# Side-chain swaps in a minibinder against a Micromonospora DUF1249 protein

Target, a DUF1249 domain-containing protein from Micromonospora: MRNLGSSIEFREQPWPAIAARLHGVLDDSATYEPVLDIVDSVIAFEAEALLAGTTSMFDLVVTPKPITPPPVDVVVVRSLYGRITIEHISHTGRNDRIERPAQEGVALFWRFMIEKFVHPTPTGAPPDQEIP

Starting 94-residue minibinder: DDDDIEKELKKEMKKLRKAFRKVELLAQALAILQREYNESGDDDDDDDEDDKYRRLLRSMIMKLQAAMAEAMKLVVKLLKMAREIREKKYKKDQ

Predicted starting complex, target first:
């Protein structure tokens, strides 16, 4: 029996609900403001139909639509002490992680999403590798 | 037409890398300018100099916002193209 139904399903939340949750904690800590800025950018650029989001504690978790069955490749956004961390968690490849000043978070998020989920590699062609 | 879509994807990716480079450079310049203004500005006795710095900061913010808006047009386009490619491959594999 395959164990497909026991893997963690990506349970998306509406992007405005994610924004409201993060907004509700800003009075307690400005730490999460850079994450909220990323969420606000998804709404402001009308990308809600292209990306699914959820939270884990106050981390933002994102995957492009359509959502796949588990295991789901995701990007996790964290903010701590004026820094933003963006991590791709891939179940079929290498995990990548980048950390930058929080002010760079919005542009970094969108660049990271494109680089990790948009691949122009031709179908069926072996990748060119220069060194074993 | 799958080859046309993937060729266009490659072309648009090139444009986006250039657009994000501009955004990153403007953001870095703005951060440096903001820091220098904050660190040097505990003296209010030169209103003309303060006005000059405020206009420069506003101009840089507007340029950054415009550059980001242009980059986001490409991001949205690319995400739509990638979604179409994924959906077409799913149908073929069935």
């Amino acid at each position: 029996m395959r164990n497909l139904g026991s893997s963690i399903e990506f349970r998306e939340q509406p992007w405005p609900a994610i924004a409201a949750r993060l907004h509700g904690v800003l009075d307690d800590s400005a730490t999460y403001e850079p994450v909220l800025d990323i969420v606000d950018s998804v709404i402001a650029f009308e990308a809600e139909a292209l990306l699914a989001g959820t939270t884990s504690m106050f981390d933002l978790v994102v995957t492009p639509k359509p959502i796949t069955p588990p295991p789901v490749d995701v990007v996790v956004v964290r903010s701590l002490y004026g820094r933003i961390t963006i991590e791709h968690i891939s179940h079929t490849g290498r995990n990548d992680r980048i950390e930058r000043p929080a002010q760079e978070g919005v542009a970094l998020f969108w660049r990271f999403m494109i680089e990790k989920f948009v691949h122009p590699t031709p179908t069926g062609a072996p990748p060119d590798q220069e060194i074993p | 037409d799958d080859d046309d879509i993937e060729k266009e994807l490659k072309k648009e990716m090139k444009k986006l890398r250039k657009a994000f480079r501009k955004v990153e450079l403007l953001a870095q310049a703005l951060a440096i300018l903001q820091r220098e203004y904050n660190e040097s500005g505990d003296d209010d006795d030169d209103d003309d100099e303060d006005d000059k710095y405020r206009r420069l900061l506003r101009s840089m913010i507007m340029k950054l916002q415009a550059a980001m808006a242009e980059a986001m047009k490409l991001v949205v386009k690319l995400l739509k193209m990638a979604r179409e490619i994924r959906e077409k491959k799913y149908k073929k594999d069935q």

The target site centred on a helix bearing A107, W110, R111 and I114, followed by a loop from V118 to T123. Nearby lay helical F45 and loop residues A49, L50 and K65. The binder faced this surface with two helices. All structures and binding outcomes here were computed, not measured.

Each candidate was made from, and compared with, the baseline, meaning the best design up to that point. Swaps are always in the binder, and the residues they contact are the target's.

## The target helix and flanking loops

The first candidate combined E6->P + R86->L. E6, in helix 1, grazed P120, T121 and P122, while R86, in helix 2, hydrogen-bonded to the K65 backbone. Predicted binding was far weaker, and the complex could not be modelled reliably. Proline can disturb a helix and leucine cannot make arginine's hydrogen bond, so either swap may have been responsible.

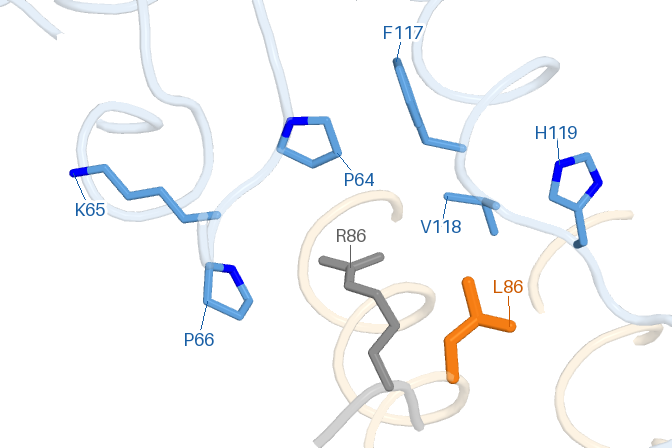
R86->L laid onto the baseline pose near target K65 and P66, with the old side chain gray, the new one orange and target residues blue. Only one of the repeated predictions is pictured each time, with dashes for its possible hydrogen bonds; a bond that most other predictions lack is treated as absent in the text.

A82->I enlarged a helix 2 residue that rested against V118. This candidate ranked far lower. No dependable binding arrangement emerged, possibly because a branched side chain did not fit where alanine's methyl group had.

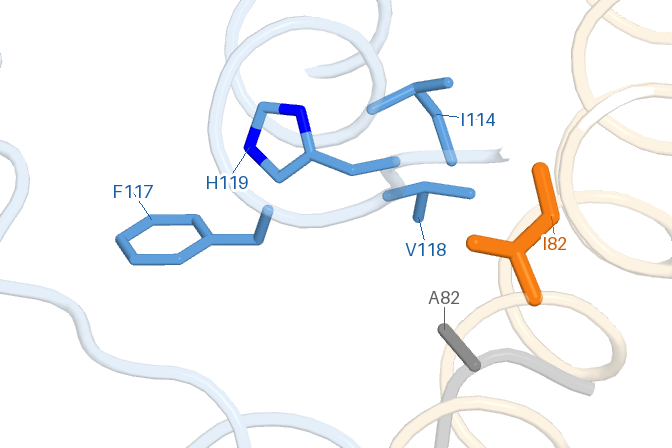
A82->I laid onto the baseline pose, with target I114, F117, V118 and H119.

M68->A shortened the helix 2 side chain that touched A107. The predicted effect was negative. Alanine kept no consistent contact with the target, suggesting that methionine's reach was needed.

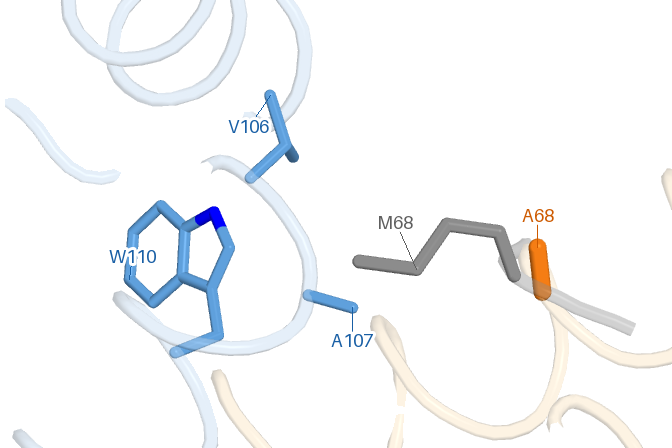
M68->A with target V106, A107 and W110.

In L9->M + A82->M, both original residues lay against V118, and L9, in helix 1, also met P120. The pair was expected to reduce affinity sharply, and the binder's placement became uncertain. Crowding at position 82 would fit the isoleucine result, but the swap at position 9 could also have contributed.

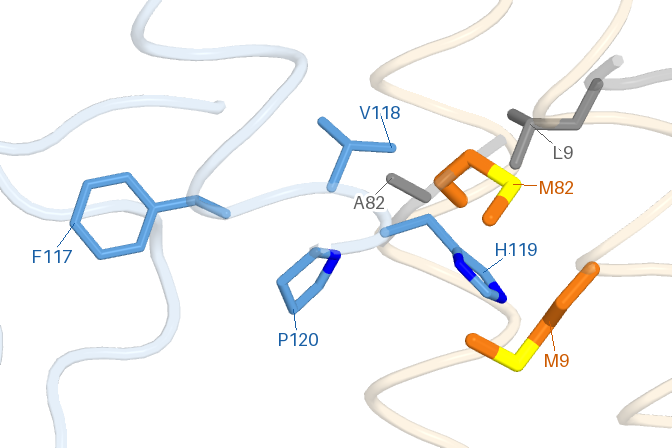
L9->M + A82->M with target F117, V118, H119 and P120.

## The surface around W110 and I114

V75->M altered a helix 2 residue seated against W110 and I114. The candidate ranked lower. Methionine kept both partners, while binder V76 gained contact with W110 and binder L79 with L51. These added contacts did not explain the decline, although compact valine may simply have fitted better.

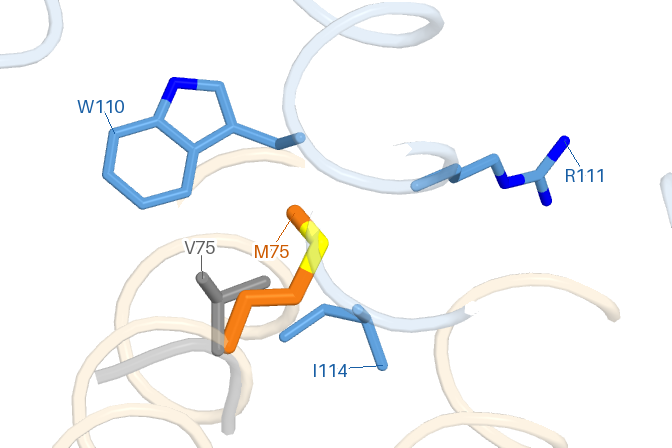
V75->M with target W110, R111 and I114.

M72->Q put an amide in place of the helix 2 methionine that touched F45 and W110. Predicted binding weakened greatly. The model found no convincing pose, perhaps because polar glutamine, although similar in length, was a poor partner for the aromatic rings.

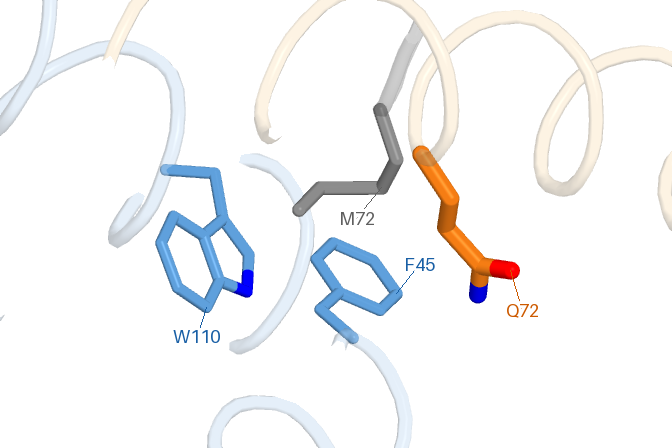
M72->Q with target F45 and W110.

L16->I moved the branch point of a helix 1 side chain in contact with I114. The swap was expected to reduce affinity. Isoleucine still reached I114, and binder L79 picked up V118, so the contacts offered no clear cause. Isoleucine's lower preference for helices was one possibility.

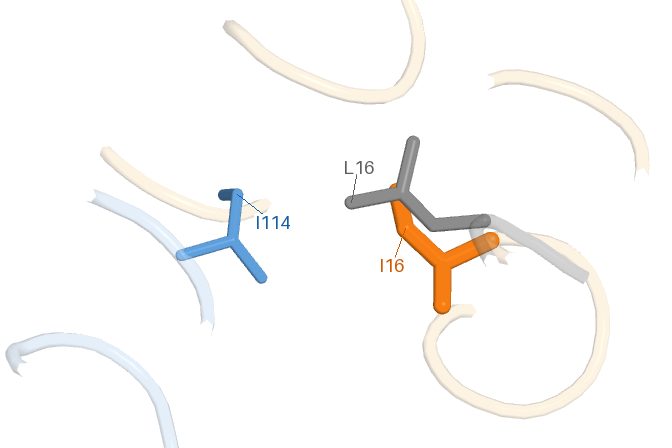
L16->I with target I114.

## The P120 loop and the F45 patch

E6->Y replaced the glutamate that only brushed P120, T121 and P122. Predicted binding was stronger, and this candidate became the baseline. Tyrosine settled against that stretch of loop, and binder M13 gained contact with P120. Aromatic rings often stack well on proline, which probably made tyrosine a better match than a charged carboxylate.

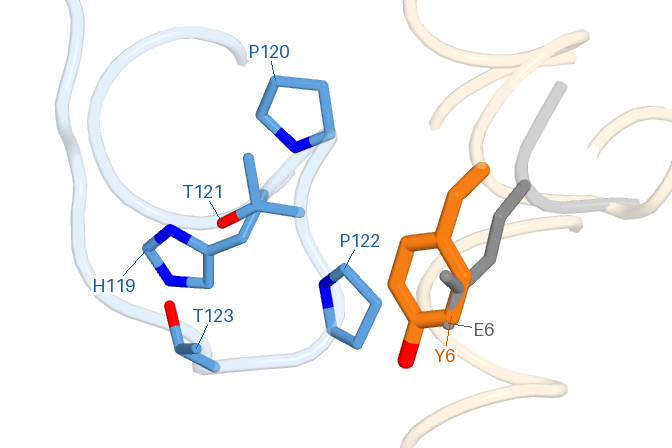
E6->Y with the target loop from H119 to T123.

M72->F introduced a ring where methionine met F45 and W110. The candidate ranked far below the baseline, although phenylalanine touched the same partners. Taken with the glutamine result, this suggested that the position needed a side chain that was both nonpolar and flexible.

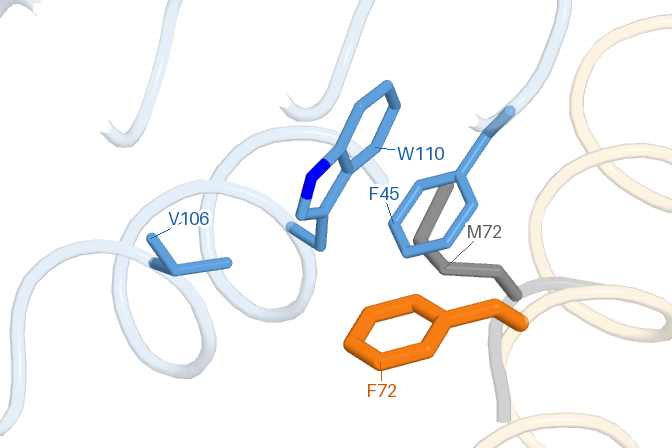
M72->F with target F45, V106 and W110.

L9->S substituted a small polar residue for the leucine lying against P120. The predicted effect was strongly negative. Serine touched and hydrogen-bonded to H119, but binder Y6 lost its hold on P120, T121 and P122. Leucine may have supported the nonpolar packing along this loop in a way that the hydrogen bond could not replace.

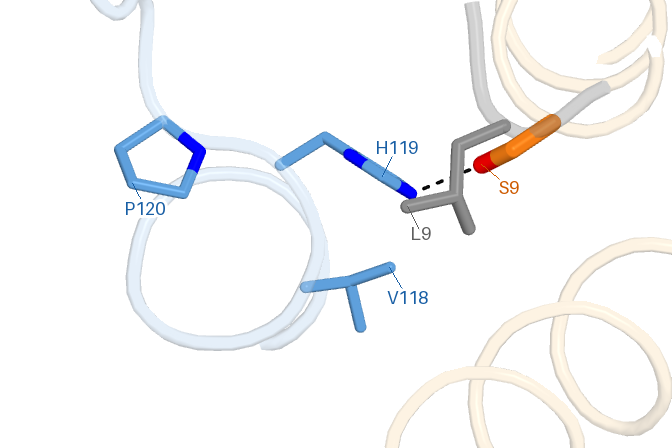
L9->S with target V118, H119 and P120.

## The helix face from A107 to I114

The next candidate carried E24->D + D93->N. E24, in helix 1, formed a salt bridge with R111, whereas D93, at the end of helix 2, had no regular partner on the target. It ranked higher, and both swaps joined Y6 in the baseline. D24 kept the salt bridge and N93 still made no lasting contact, while binder M13 lost I114 and binder F20 lost W110. The contacts did not account for the gain, and neither swap could be credited alone.

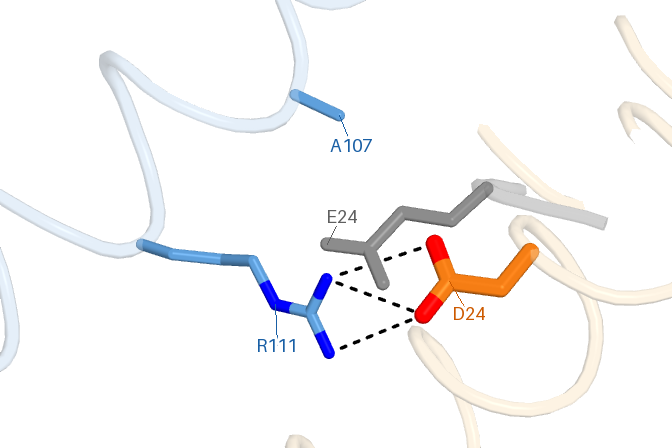
E24->D with target A107 and R111.

L16->I was tried again on this baseline, where leucine still touched I114. The predicted effect was again negative. This time isoleucine no longer held any target residue. Binder M13 regained I114, and binder F20 gained W110 and I114 but lost A107. Since the swap fared worse with or without its I114 contact, leucine's shape or helix preference seemed the likelier explanation.

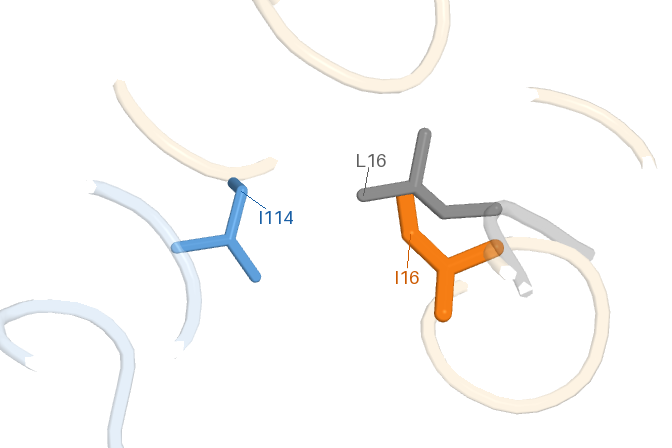
L16->I on the updated baseline, with target I114.

F20->L removed the helix 1 aromatic ring that spanned A107 and R111. Predicted binding was much weaker. Leucine reached only R111, and binder M13 shifted from P120 to I114. The broad ring was probably needed to cover this part of the target helix.

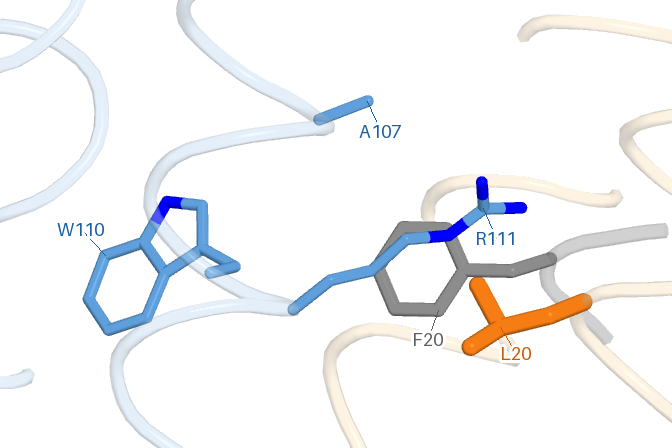
F20->L with target A107, W110 and R111.

## The loop from P120 to T123

K10->Q removed the charge from a helix 1 residue in faint contact with P120 and T121. The ranking was essentially unchanged, and the baseline kept lysine. Glutamine lay against P120 and hydrogen-bonded to its backbone, a bond that may have been worth little where water could compete for it.

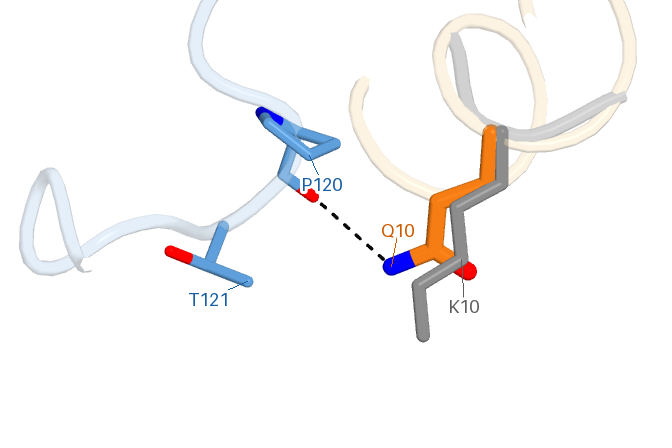
K10->Q with target P120 and T121.

K89->V changed a lysine late in helix 2 that just reached T123. The swap was expected to reduce affinity substantially. Valine made no persistent target contact, and binder M13 moved from P120 to I114. So small a contact hardly explained so large a drop; the lost charge or valine's poor fit to helices may have mattered.

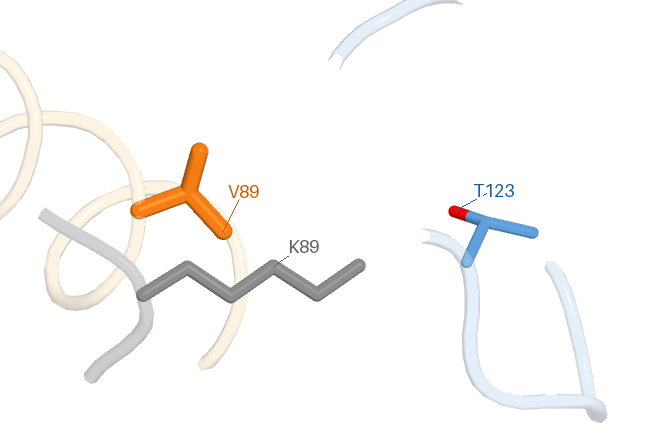
K89->V with target T123.

Y6->R + L78->F changed the tyrosine covering P120, T121 and P122 and a helix 2 leucine touching I114 and V118. This candidate ranked lower. F78 kept the leucine's partners, but R6 retained only P120, and binder L9 and M13 both lost that proline. Looser packing on the loop was a plausible cause, though the swaps' effects could not be separated.

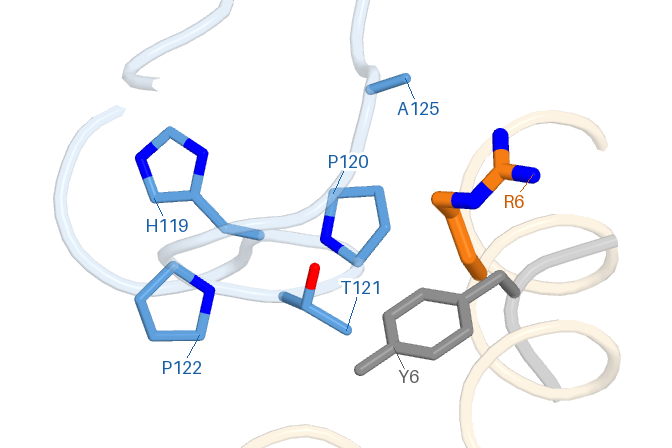
Y6->R with target H119, P120, T121, P122 and A125.

## The resulting interface

The best design carried E6->Y + E24->D + D93->N. It ranked higher than the starting binder, and its interface was predicted with confidence.

Final sequence: DDDDIYKELKKEMKKLRKAFRKVDLLAQALAILQREYNESGDDDDDDDEDDKYRRLLRSMIMKLQAAMAEAMKLVVKLLKMAREIREKKYKKNQ

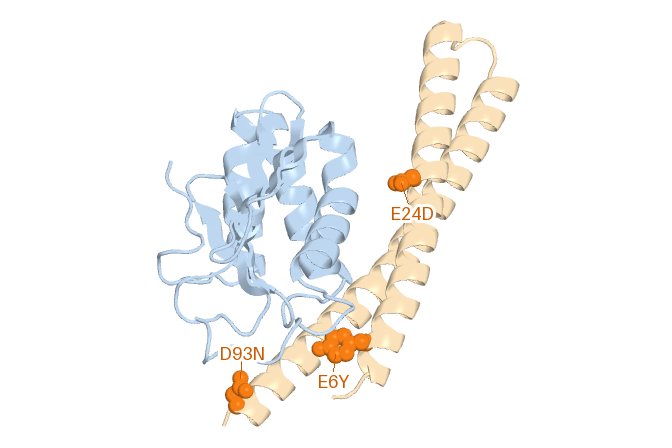
The final complex, with the target pale blue, the binder pale orange and side chains that differ from the start as orange spheres.

The predictions favored a closely fitted, mostly nonpolar binder surface with polar contacts at its edges. On the target's P120 loop, they favored aromatic Y6 alongside nonpolar L9 and M13. Along the target helix, they favored leucine at binder position 16, a ring at 20, long flexible methionines at 68 and 72, and compact valine at 75, with small alanine at 82 against V118. Binder L78 and L79 completed this face, though neither was varied alone.

At the edges, the best design used an acidic side chain at position 24 against target R111, and arginines at 83 and 86 to hydrogen-bond to the backbone of target A49 and K65. Position 10 accepted lysine or glutamine, whereas 89 did much better with lysine than valine.

The predictions argued against enlarging positions 75 and 82, shrinking 20 and 68, placing isoleucine at 16, putting serine or glutamine at 9 and 72 respectively, or fitting a rigid ring at 72. Extra contacts or a new hydrogen bond did not by themselves bring stronger predicted binding.